# Changing a minibinder against a FAS1-like dehydratase domain

Our target is a FAS1-like dehydratase domain-containing protein from Actinomycetota.

Target sequence: MPMNQSLKGKEYQEVSFPVERDRVVQFADAIGERNPLYRDAEAAKAAGYGEQLAPPTFVTVMQIMTSGQVVLDQELGLNYMMVVHGEQEYEWRRPVVVGDVLKAVPRIADIYAKGPNEFLVIEADIKDASGETVVVARSTLLSRGTASSGG

Starting binder sequence: MSKLLLMEVAMFQLVDSINPGAPGAKVTLTNSEDGSKVEIRYKNLKTGEKKSFVIEVEKFSTPEEVAEEVLKQLQ

In silico complex, binder last:
Amino acid sequence: MPMNQSLKGKEYQEVSFPVERDRVVQFADAIGERNPLYRDAEAAKAAGYGEQLAPPTFVTVMQIMTSGQVVLDQELGLNYMMVVHGEQEYEWRRPVVVGDVLKAVPRIADIYAKGPNEFLVIEADIKDASGETVVVARSTLLSRGTASSGG
Amino acid sequence: MSKLLLMEVAMFQLVDSINPGAPGAKVTLTNSEDGSKVEIRYKNLKTGEKKSFVIEVEKFSTPEEVAEEVLKQLQ
Repeated sequence: MPMNQSLKGKEYQEVSFPVERDRVVQFADAIGERNPLYRDAEAAKAAGYGEQLAPPTFVTVMQIMTSGQVVLDQELGLNYMMVVHGEQEYEWRRPVVVGDVLKAVPRIADIYAKGPNEFLVIEADIKDASGETVVVARSTLLSRGTASSGG
Repeated sequence: MSKLLLMEVAMFQLVDSINPGAPGAKVTLTNSEDGSKVEIRYKNLKTGEKKSFVIEVEKFSTPEEVAEEVLKQLQ
């Protein structure tokens, strides 16, 4: 059963995600990162940054709360048995730093079919408290064999 | 090791090696249709510098092995 293409452009509920020092260090530990830029505010300031950095991929913690709203939308009709993650993209405009409060409204950017398969593109424009874009995140999910009525 | 973890480690190692903190960077990871490979593409949005390479997922069992492969590809 194909996904509901009438949901193209649907926006979901805003997610707010504060970037806290302890979470940044825990993430750096989990991925094995030792760079003091992600662990020590004084090291970051000495290197010319205004505050301790988060690792670039730290925003993936936020993706569960944003893309999850789309995936769980029953009106979309996503067949979880057929889904694989096809592509992931990030575009950083500036580093994420400790003390940021990141906000994003997840959106269905596109739903389309190509051959037997369907594609779902989820986009989140992740902004700081001032409304300036920090990162644009885009996920493409592949729904295998669902472009025609399979049931 | 999960494919998601492999993708995260590869992306992180690439960006951290080239552009710590990722100011003005774009990274795209694309899975092959059979799931055996991940293509990683990087673009520096200020300079236009681009890098890309492919990682064969089943060759690696630890995050450290993936990170070493990324470093090798960047030489």

The structures and binding effects here are predictions, so experiments might show something different.

## Round 1: M11Q, S17L and G24Q

Together, M11Q, S17L and G24Q make no real difference to predicted binding. In the binder's first helix, Met11 rests against target Thr57 and Tyr90, whereas the more polar Gln11 only grazes Thr57 and Thr60. In the binder's first strand, position 24 trades a backbone hydrogen bond with target Trp92 for packing against Arg93. Binder position 17 has no lasting contact either way. The binder shifts on the target without benefit, so the start remains our parent sequence, the one we build on.

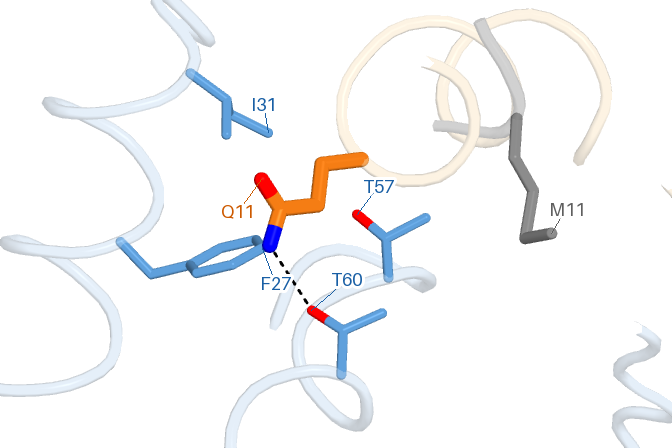
M11Q, with the old binder laid onto the new pose, the old side chain in gray, the new in orange, and target Phe27, Ile31, Thr57 and Thr60 in blue. Here and below, any dashes link polar atoms that lie close in one sampled model; the text goes by what most predictions agree on, which may be fewer bonds.

## Round 2: A25M and R41M

Modeling suggests that, with A25M and R41M, the binder retains its affinity. Binder position 25 holds target Trp92 through the backbone, which methionine can do just as alanine does. On the binder's second strand, replacing Arg41 removes a salt bridge to target Glu87, which seems dispensable in this pairing. Neither change is kept.

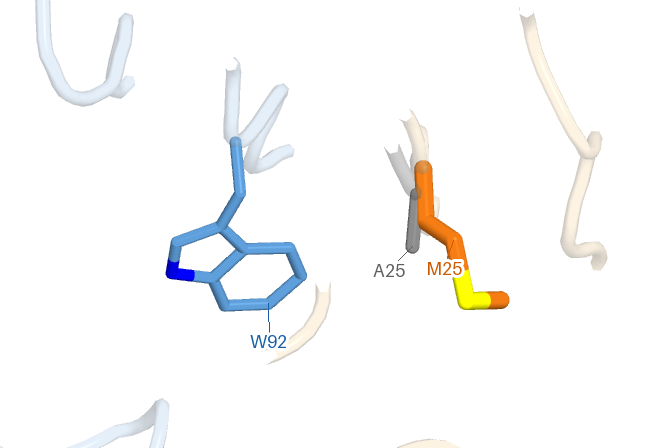
A25M beside target Trp92.

## Round 3: A25S

Next comes A25S, and predicted affinity is maintained. The backbone bond to target Trp92 survives with a small polar side chain. Binder Phe12 loses touch with target Pro56 at no evident cost, and the parent sequence stays.

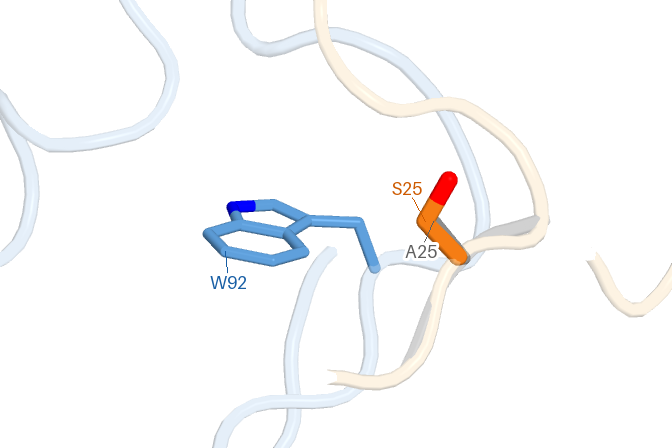
A25S beside target Trp92.

## Round 4: A25L

Relative to the parent sequence, A25L is expected to bind about the same. Leucine makes the same backbone bond to target Trp92, which suggests that the main chain does the work here. We keep the binder's Ala25.

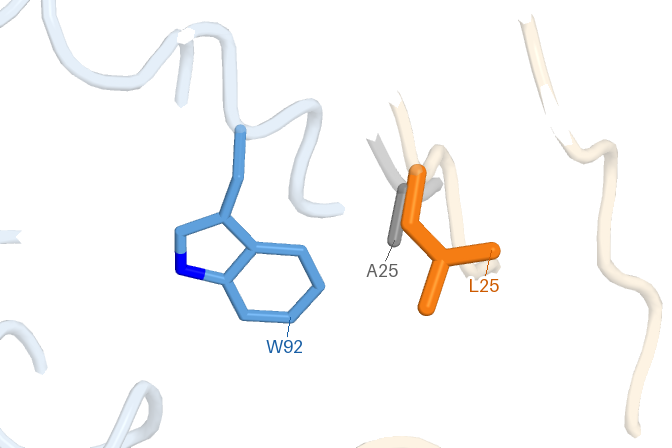
A25L beside target Trp92.

## Round 5: G21S, P63A and A67F

G21S, P63A and A67F make the binder's predicted binding worse. Gly21, in the loop after the binder's first helix, only brushes target Leu53, Pro56 and Pro95, while serine reaches target Tyr49 and hydrogen bonds to it. Positions 63 and 67, in the binder's second helix, have no persistent target contact before or after.

The contacts don't explain the decline. The loop may need glycine's flexibility, or the helix changes may disturb the fold. All three are dropped.

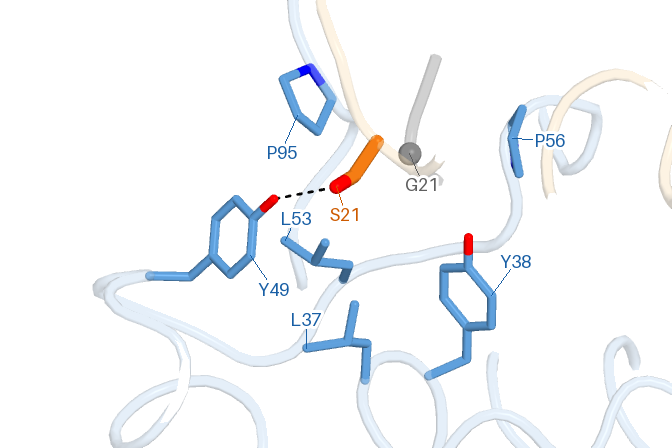
G21S among target Leu37, Tyr38, Tyr49, Leu53, Pro56 and Pro95.

## Round 6: E8T and A25I

With E8T and A25I, modeling suggests that the binder keeps its affinity. In the binder's first helix, Glu8 lies against target Thr60, and the shorter threonine meets Thr57 instead, apparently an even trade. Binder Ile25 preserves the backbone bond to target Trp92. The parent sequence stands.

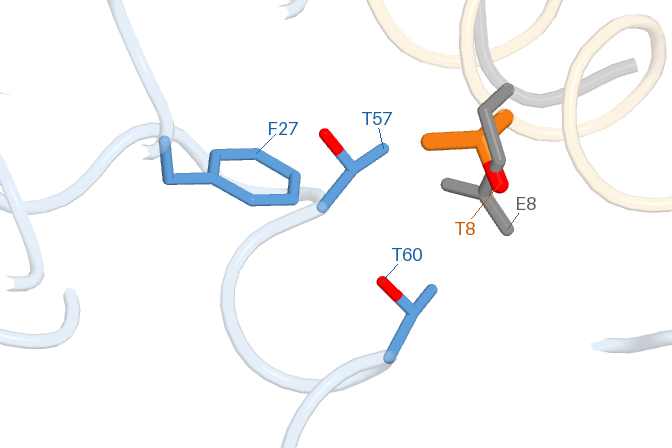
E8T with target Phe27, Thr57 and Thr60.

## Round 7: A22F

Now we have A22F, and computed affinity holds level. In the binder's loop, Ala22 skims target Trp92, and phenylalanine merely skims Pro95, so the ring finds little to lean on. Binder Gly24 also loses its backbone bond to target Trp92. We leave this change behind.

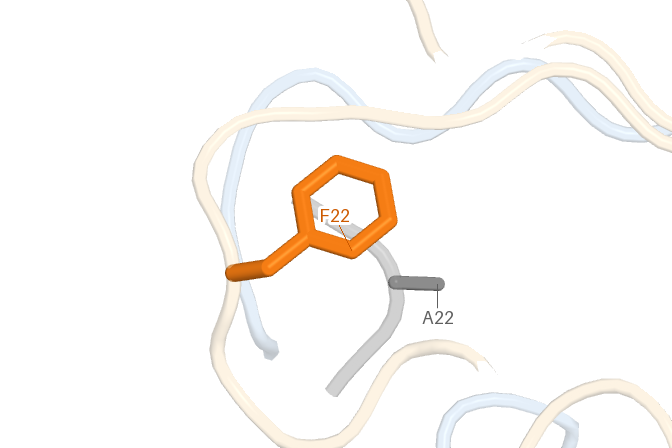
A22F, with the old binder laid onto the new pose and no target residue near enough to draw.

## Round 8: V27E and L45F

Against the parent sequence, V27E with L45F is predicted to bind much the same. Despite its charge, binder Glu27 keeps valine's backbone bond to target Tyr90 and its packing against Trp92, perhaps using the nonpolar stem of its side chain. At binder loop position 45, phenylalanine touches target Glu91 as leucine does. Neither goes forward.

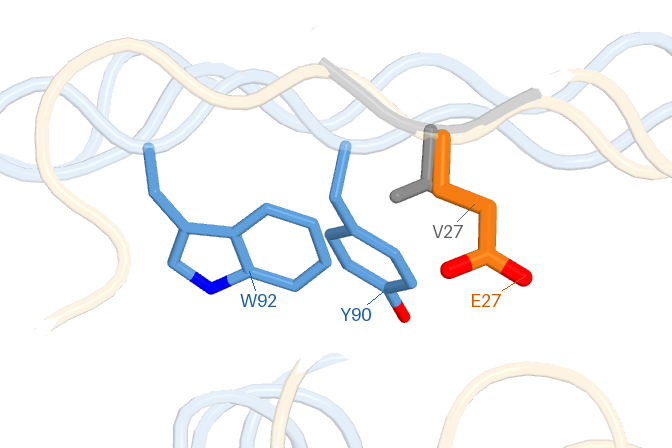
V27E with target Tyr90 and Trp92.

## Round 9: F12N

F12N makes the binder bind better, according to the prediction. In the binder's first helix, Phe12 spreads across target Ile31, Glu33, Tyr38, Pro55 and Pro56. Asparagine stays against Ile31 and gives up the other packing, but its amide hydrogen bonds to Glu33. Meanwhile, binder Glu8 gains contact with target Phe27 and a backbone hydrogen bond to Thr57.

A hydrogen bond donor plausibly suits an acidic neighbor better than a hydrophobic ring does, and the smaller residue may let the helix settle. F12N enters the parent sequence.

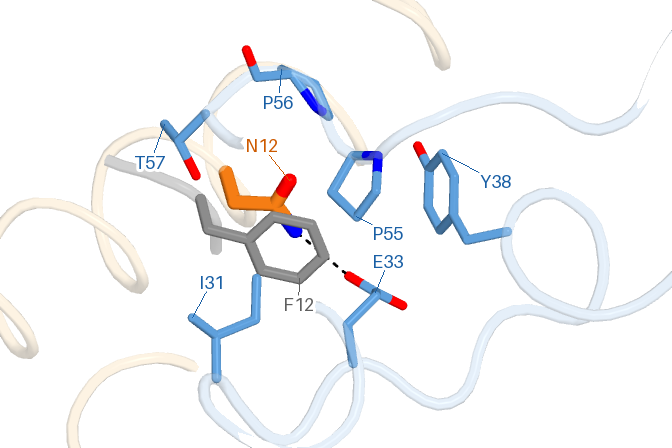
F12N among target Ile31, Glu33, Tyr38, Pro55, Pro56 and Thr57.

## Round 10: L45Y

Modeling suggests that, after L45Y, affinity stays where it is. Tyrosine takes leucine's place against target Glu91, and its hydroxyl adds no bond to the target. Binder Asn12 picks up a hydrogen bond to the backbone of target Thr57 without evident benefit. We keep leucine.

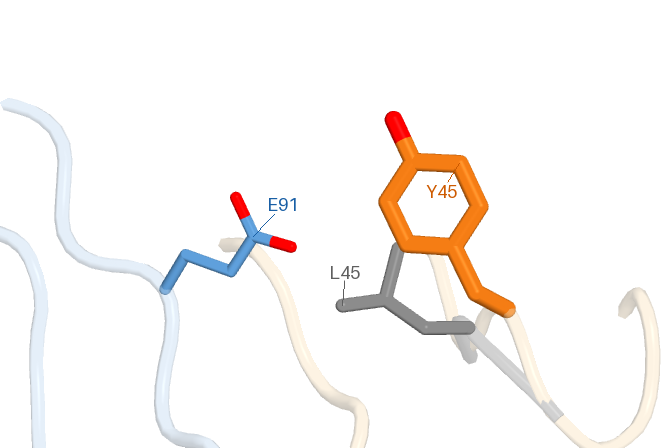
L45Y beside target Glu91.

## Round 11: V9I, T30I and P63I

Here we have V9I, T30I and P63I, and predicted affinity worsens. Binder helix positions 9 and 63 both stay against target Ile31, with Ile63 also reaching target Gly32. On the binder's first strand, Ile30 still touches target Glu87 but cannot supply threonine's hydrogen bond.

Elsewhere, binder Asn12 switches its hydrogen bonding from target Glu33 to Thr57, and binder Glu8 loses its backbone bond to that threonine. The lost polar contacts may be the cost, though we cannot blame any single change. None is kept.

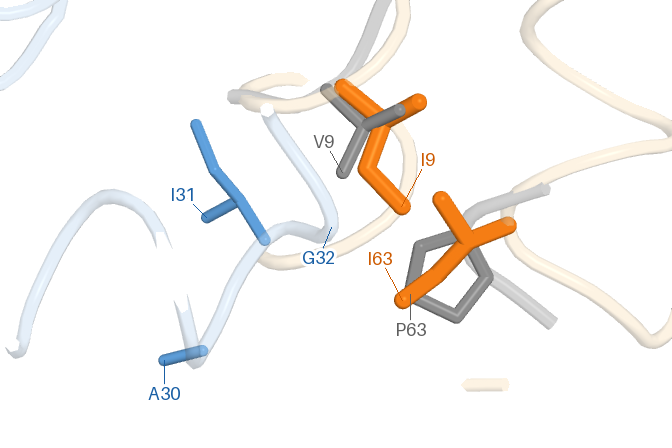
P63I and V9I with target Ala30, Ile31 and Gly32.

## Round 12: G21D and A25L

Compared with the parent sequence, G21D with A25L is expected to bind worse. Where glycine makes only glancing contacts, binder Asp21 touches and hydrogen bonds to target Tyr49. Binder Leu25 keeps the backbone bond to target Trp92, but binder Asn12 lets go of target Glu33, and binder Glu8 loses its hold on target Thr57 and Thr60.

Because A25L alone is neutral in round 4, suspicion falls on G21D. Both replacements of this glycine reach target Tyr49, and both belong to poorer designs. We drop the pair.

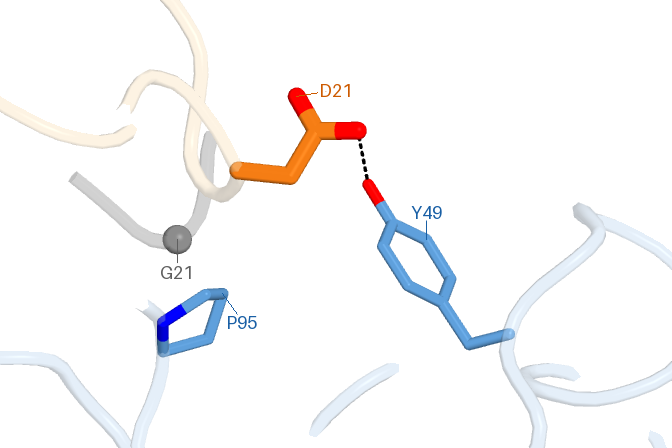
G21D with target Tyr49 and Pro95, the old binder laid onto the new pose.

## Round 13: D16Y

D16Y makes predicted binding worse. Asp16, in the binder's first helix, hydrogen bonds to target Asn35 and Tyr38, although it sits near the like charge of target Glu33. Tyrosine removes that repulsion and lies against target Tyr38 and Pro56, but forfeits the hydrogen bonds. Binder Glu8 and Asn12 also suffer the same losses as in round 12, so the rigid ring may be nudging the helix out of place. The parent sequence stays.

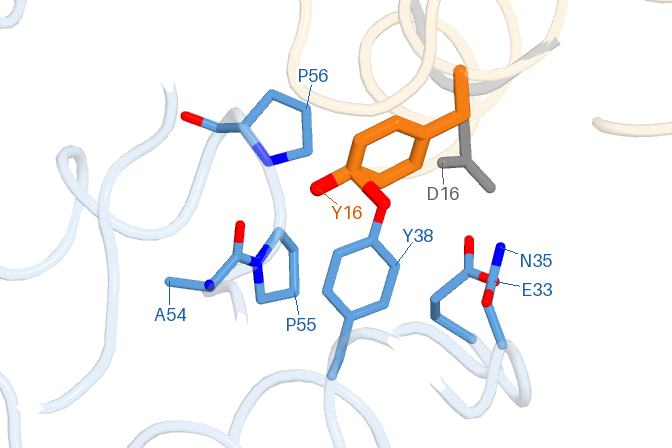
D16Y among target Glu33, Asn35, Tyr38, Ala54, Pro55 and Pro56.

## Round 14: D16S and A25S

Modeling suggests that, with D16S and A25S, the binder gains affinity. Like tyrosine, binder Ser16 removes the negative charge and meets target Tyr38 and Pro56, but now binder Asn12 keeps its bond to target Glu33 and adds packing against Thr57. Binder Pro20 gains a backbone hydrogen bond to target Tyr38, and binder Ser25 adds packing to its backbone bond with target Trp92.

Relieving the repulsion without adding bulk is a likely explanation, since A25S alone is neutral in round 3. That comparison uses an earlier parent sequence, though, so either change may contribute. Both go forward.

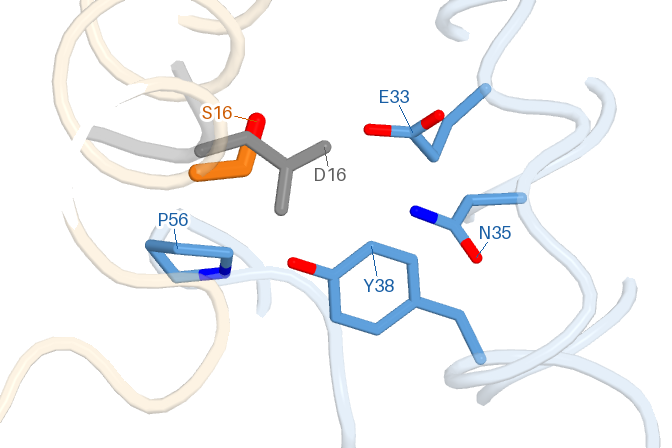
D16S with target Glu33, Asn35, Tyr38 and Pro56.

## Round 15: E8I and S16K

We turn to E8I and S16K, and predicted affinity is maintained. Binder Ile8 keeps glutamate's packing against target Phe27 and Thr60 but loses the hydrogen bond to Thr60. Binder Lys16 keeps serine's packing and adds a salt bridge to target Glu33, so a long, flexible side chain seems to fit. The effects may cancel, or both may be small. Neither change is adopted.

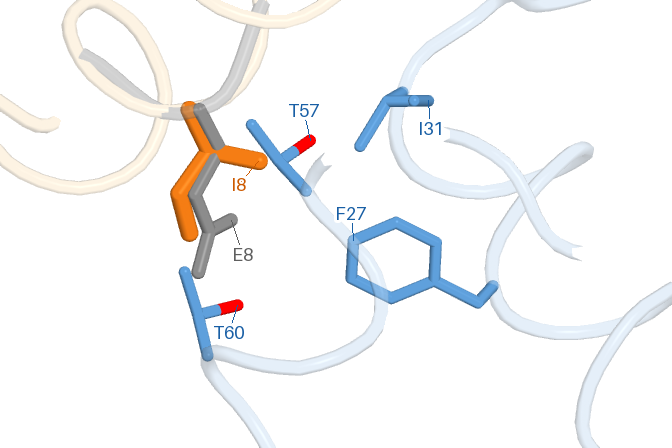
E8I with target Phe27, Ile31, Thr57 and Thr60.

## Round 16: E8I and V57Y

Relative to the parent sequence, E8I with V57Y is predicted to bind about equally well. This time binder Ile8 rests against target Thr57 and Thr60 without glutamate's hydrogen bonds. The binder's own position 57, in a loop, has no settled target contact as valine or tyrosine. Glutamate therefore looks replaceable at binder position 8, but with nothing gained, the parent sequence stands.

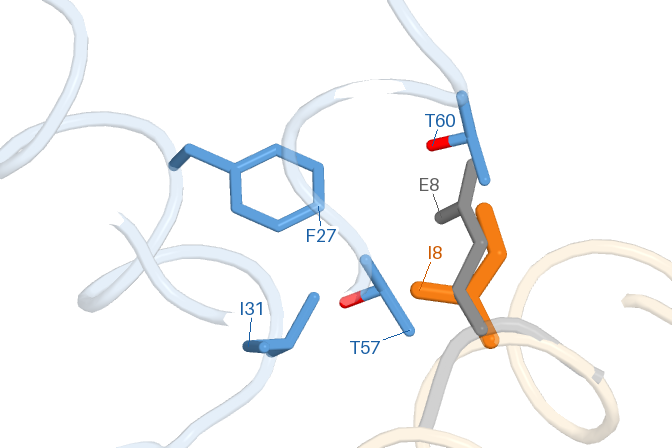
E8I among target Phe27, Ile31, Thr57 and Thr60.

## Round 17: P23A, F53V and I55L

P23A, F53V and I55L together make predicted binding better. In the binder's loop, Pro23 lies against target Pro95, whereas alanine meets target Arg94. Positions 53 and 55, on the binder's third strand, make no sustained target contact in either form. Binder Asn31 gains a further hydrogen bond to target His85.

Removing proline may relax the loop, or the strand changes may adjust the binder's internal packing. We cannot separate these possibilities, and all three changes join the parent sequence.

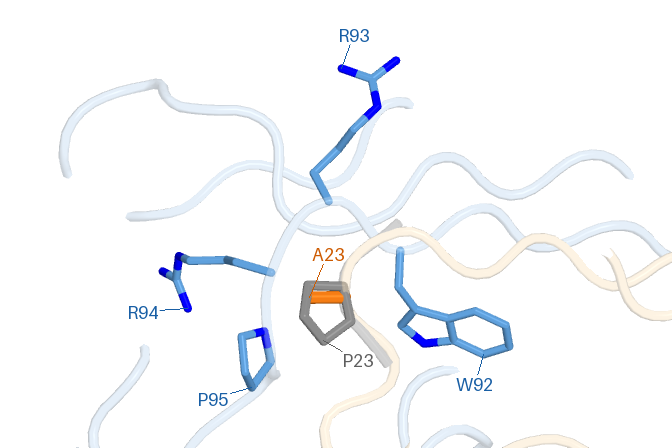
P23A with target Trp92, Arg93, Arg94 and Pro95.

## Round 18: P20A and A22V

With P20A and A22V, modeling suggests that the binder retains its affinity. In the binder's loop, Ala20 keeps the backbone bond to target Tyr38 but loses proline's contact with Leu37. Binder Val22 adds target Pro95 to alanine's contacts with Pro56 and Trp92. Other contacts come and go, including the loss of those just gained with target Arg94 and His85. The trade appears even, and we keep the parent sequence.

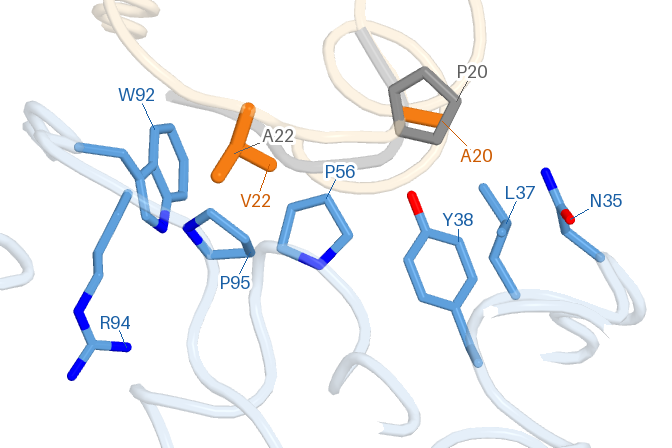
P20A and A22V among target Asn35, Leu37, Tyr38, Pro56, Trp92, Arg94 and Pro95.

## The design carrying F12N, D16S, P23A, A25S, F53V and I55L

The best design overall comes from round 17, and it is predicted to bind far better than the start.

Final binder sequence: MSKLLLMEVAMNQLVSSINPGAAGSKVTLTNSEDGSKVEIRYKNLKTGEKKSVVLEVEKFSTPEEVAEEVLKQLQ

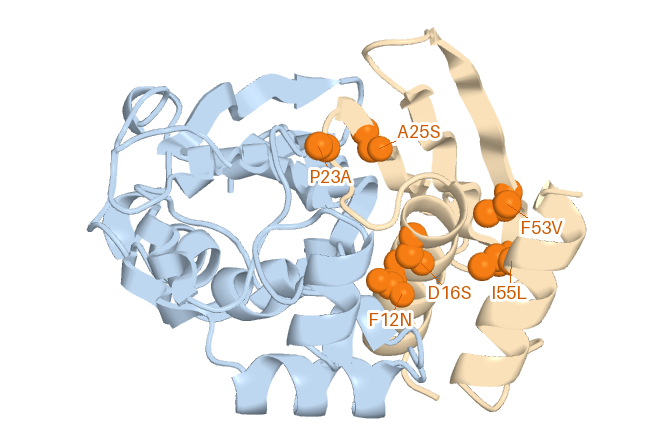
The whole final complex, with the target in pale blue, the binder in pale orange, and side chains that differ from the start as orange spheres.

## What this target wants from a binder

The predictions favor a binder strand paired, backbone to backbone, with target Gly86, Gln88, Tyr90 and Trp92. Binder positions 24 to 31 supply that strand, and positions 25 and 27 tolerate quite different side chains. Alongside, binder Lys26, Thr28 and Thr30 offer positive charge or hydroxyl groups to target Glu89 and Glu87.

They also favor a helix that combines nonpolar packing with modest polar side chains. Binder Leu5 and Val9 cover target Ile31, while binder Met11 and Val15 meet target Thr57, Tyr90, Pro56 and Trp92. Near target Glu33, the preference is for asparagine at binder position 12 and serine at 16, where lysine also appears acceptable. Binder position 8 packs acceptably as glutamate, threonine or isoleucine.

What should we avoid? The predictions argue against aromatic rings at binder positions 12 and 16, and probably against negative charge at 16. More tentatively, since the changes come in groups, they favor keeping binder Gly21 and Thr30. And they favor protecting the hydrogen bond from binder Asn12 to target Glu33: every variant that loses it fares worse, even while gaining contacts elsewhere.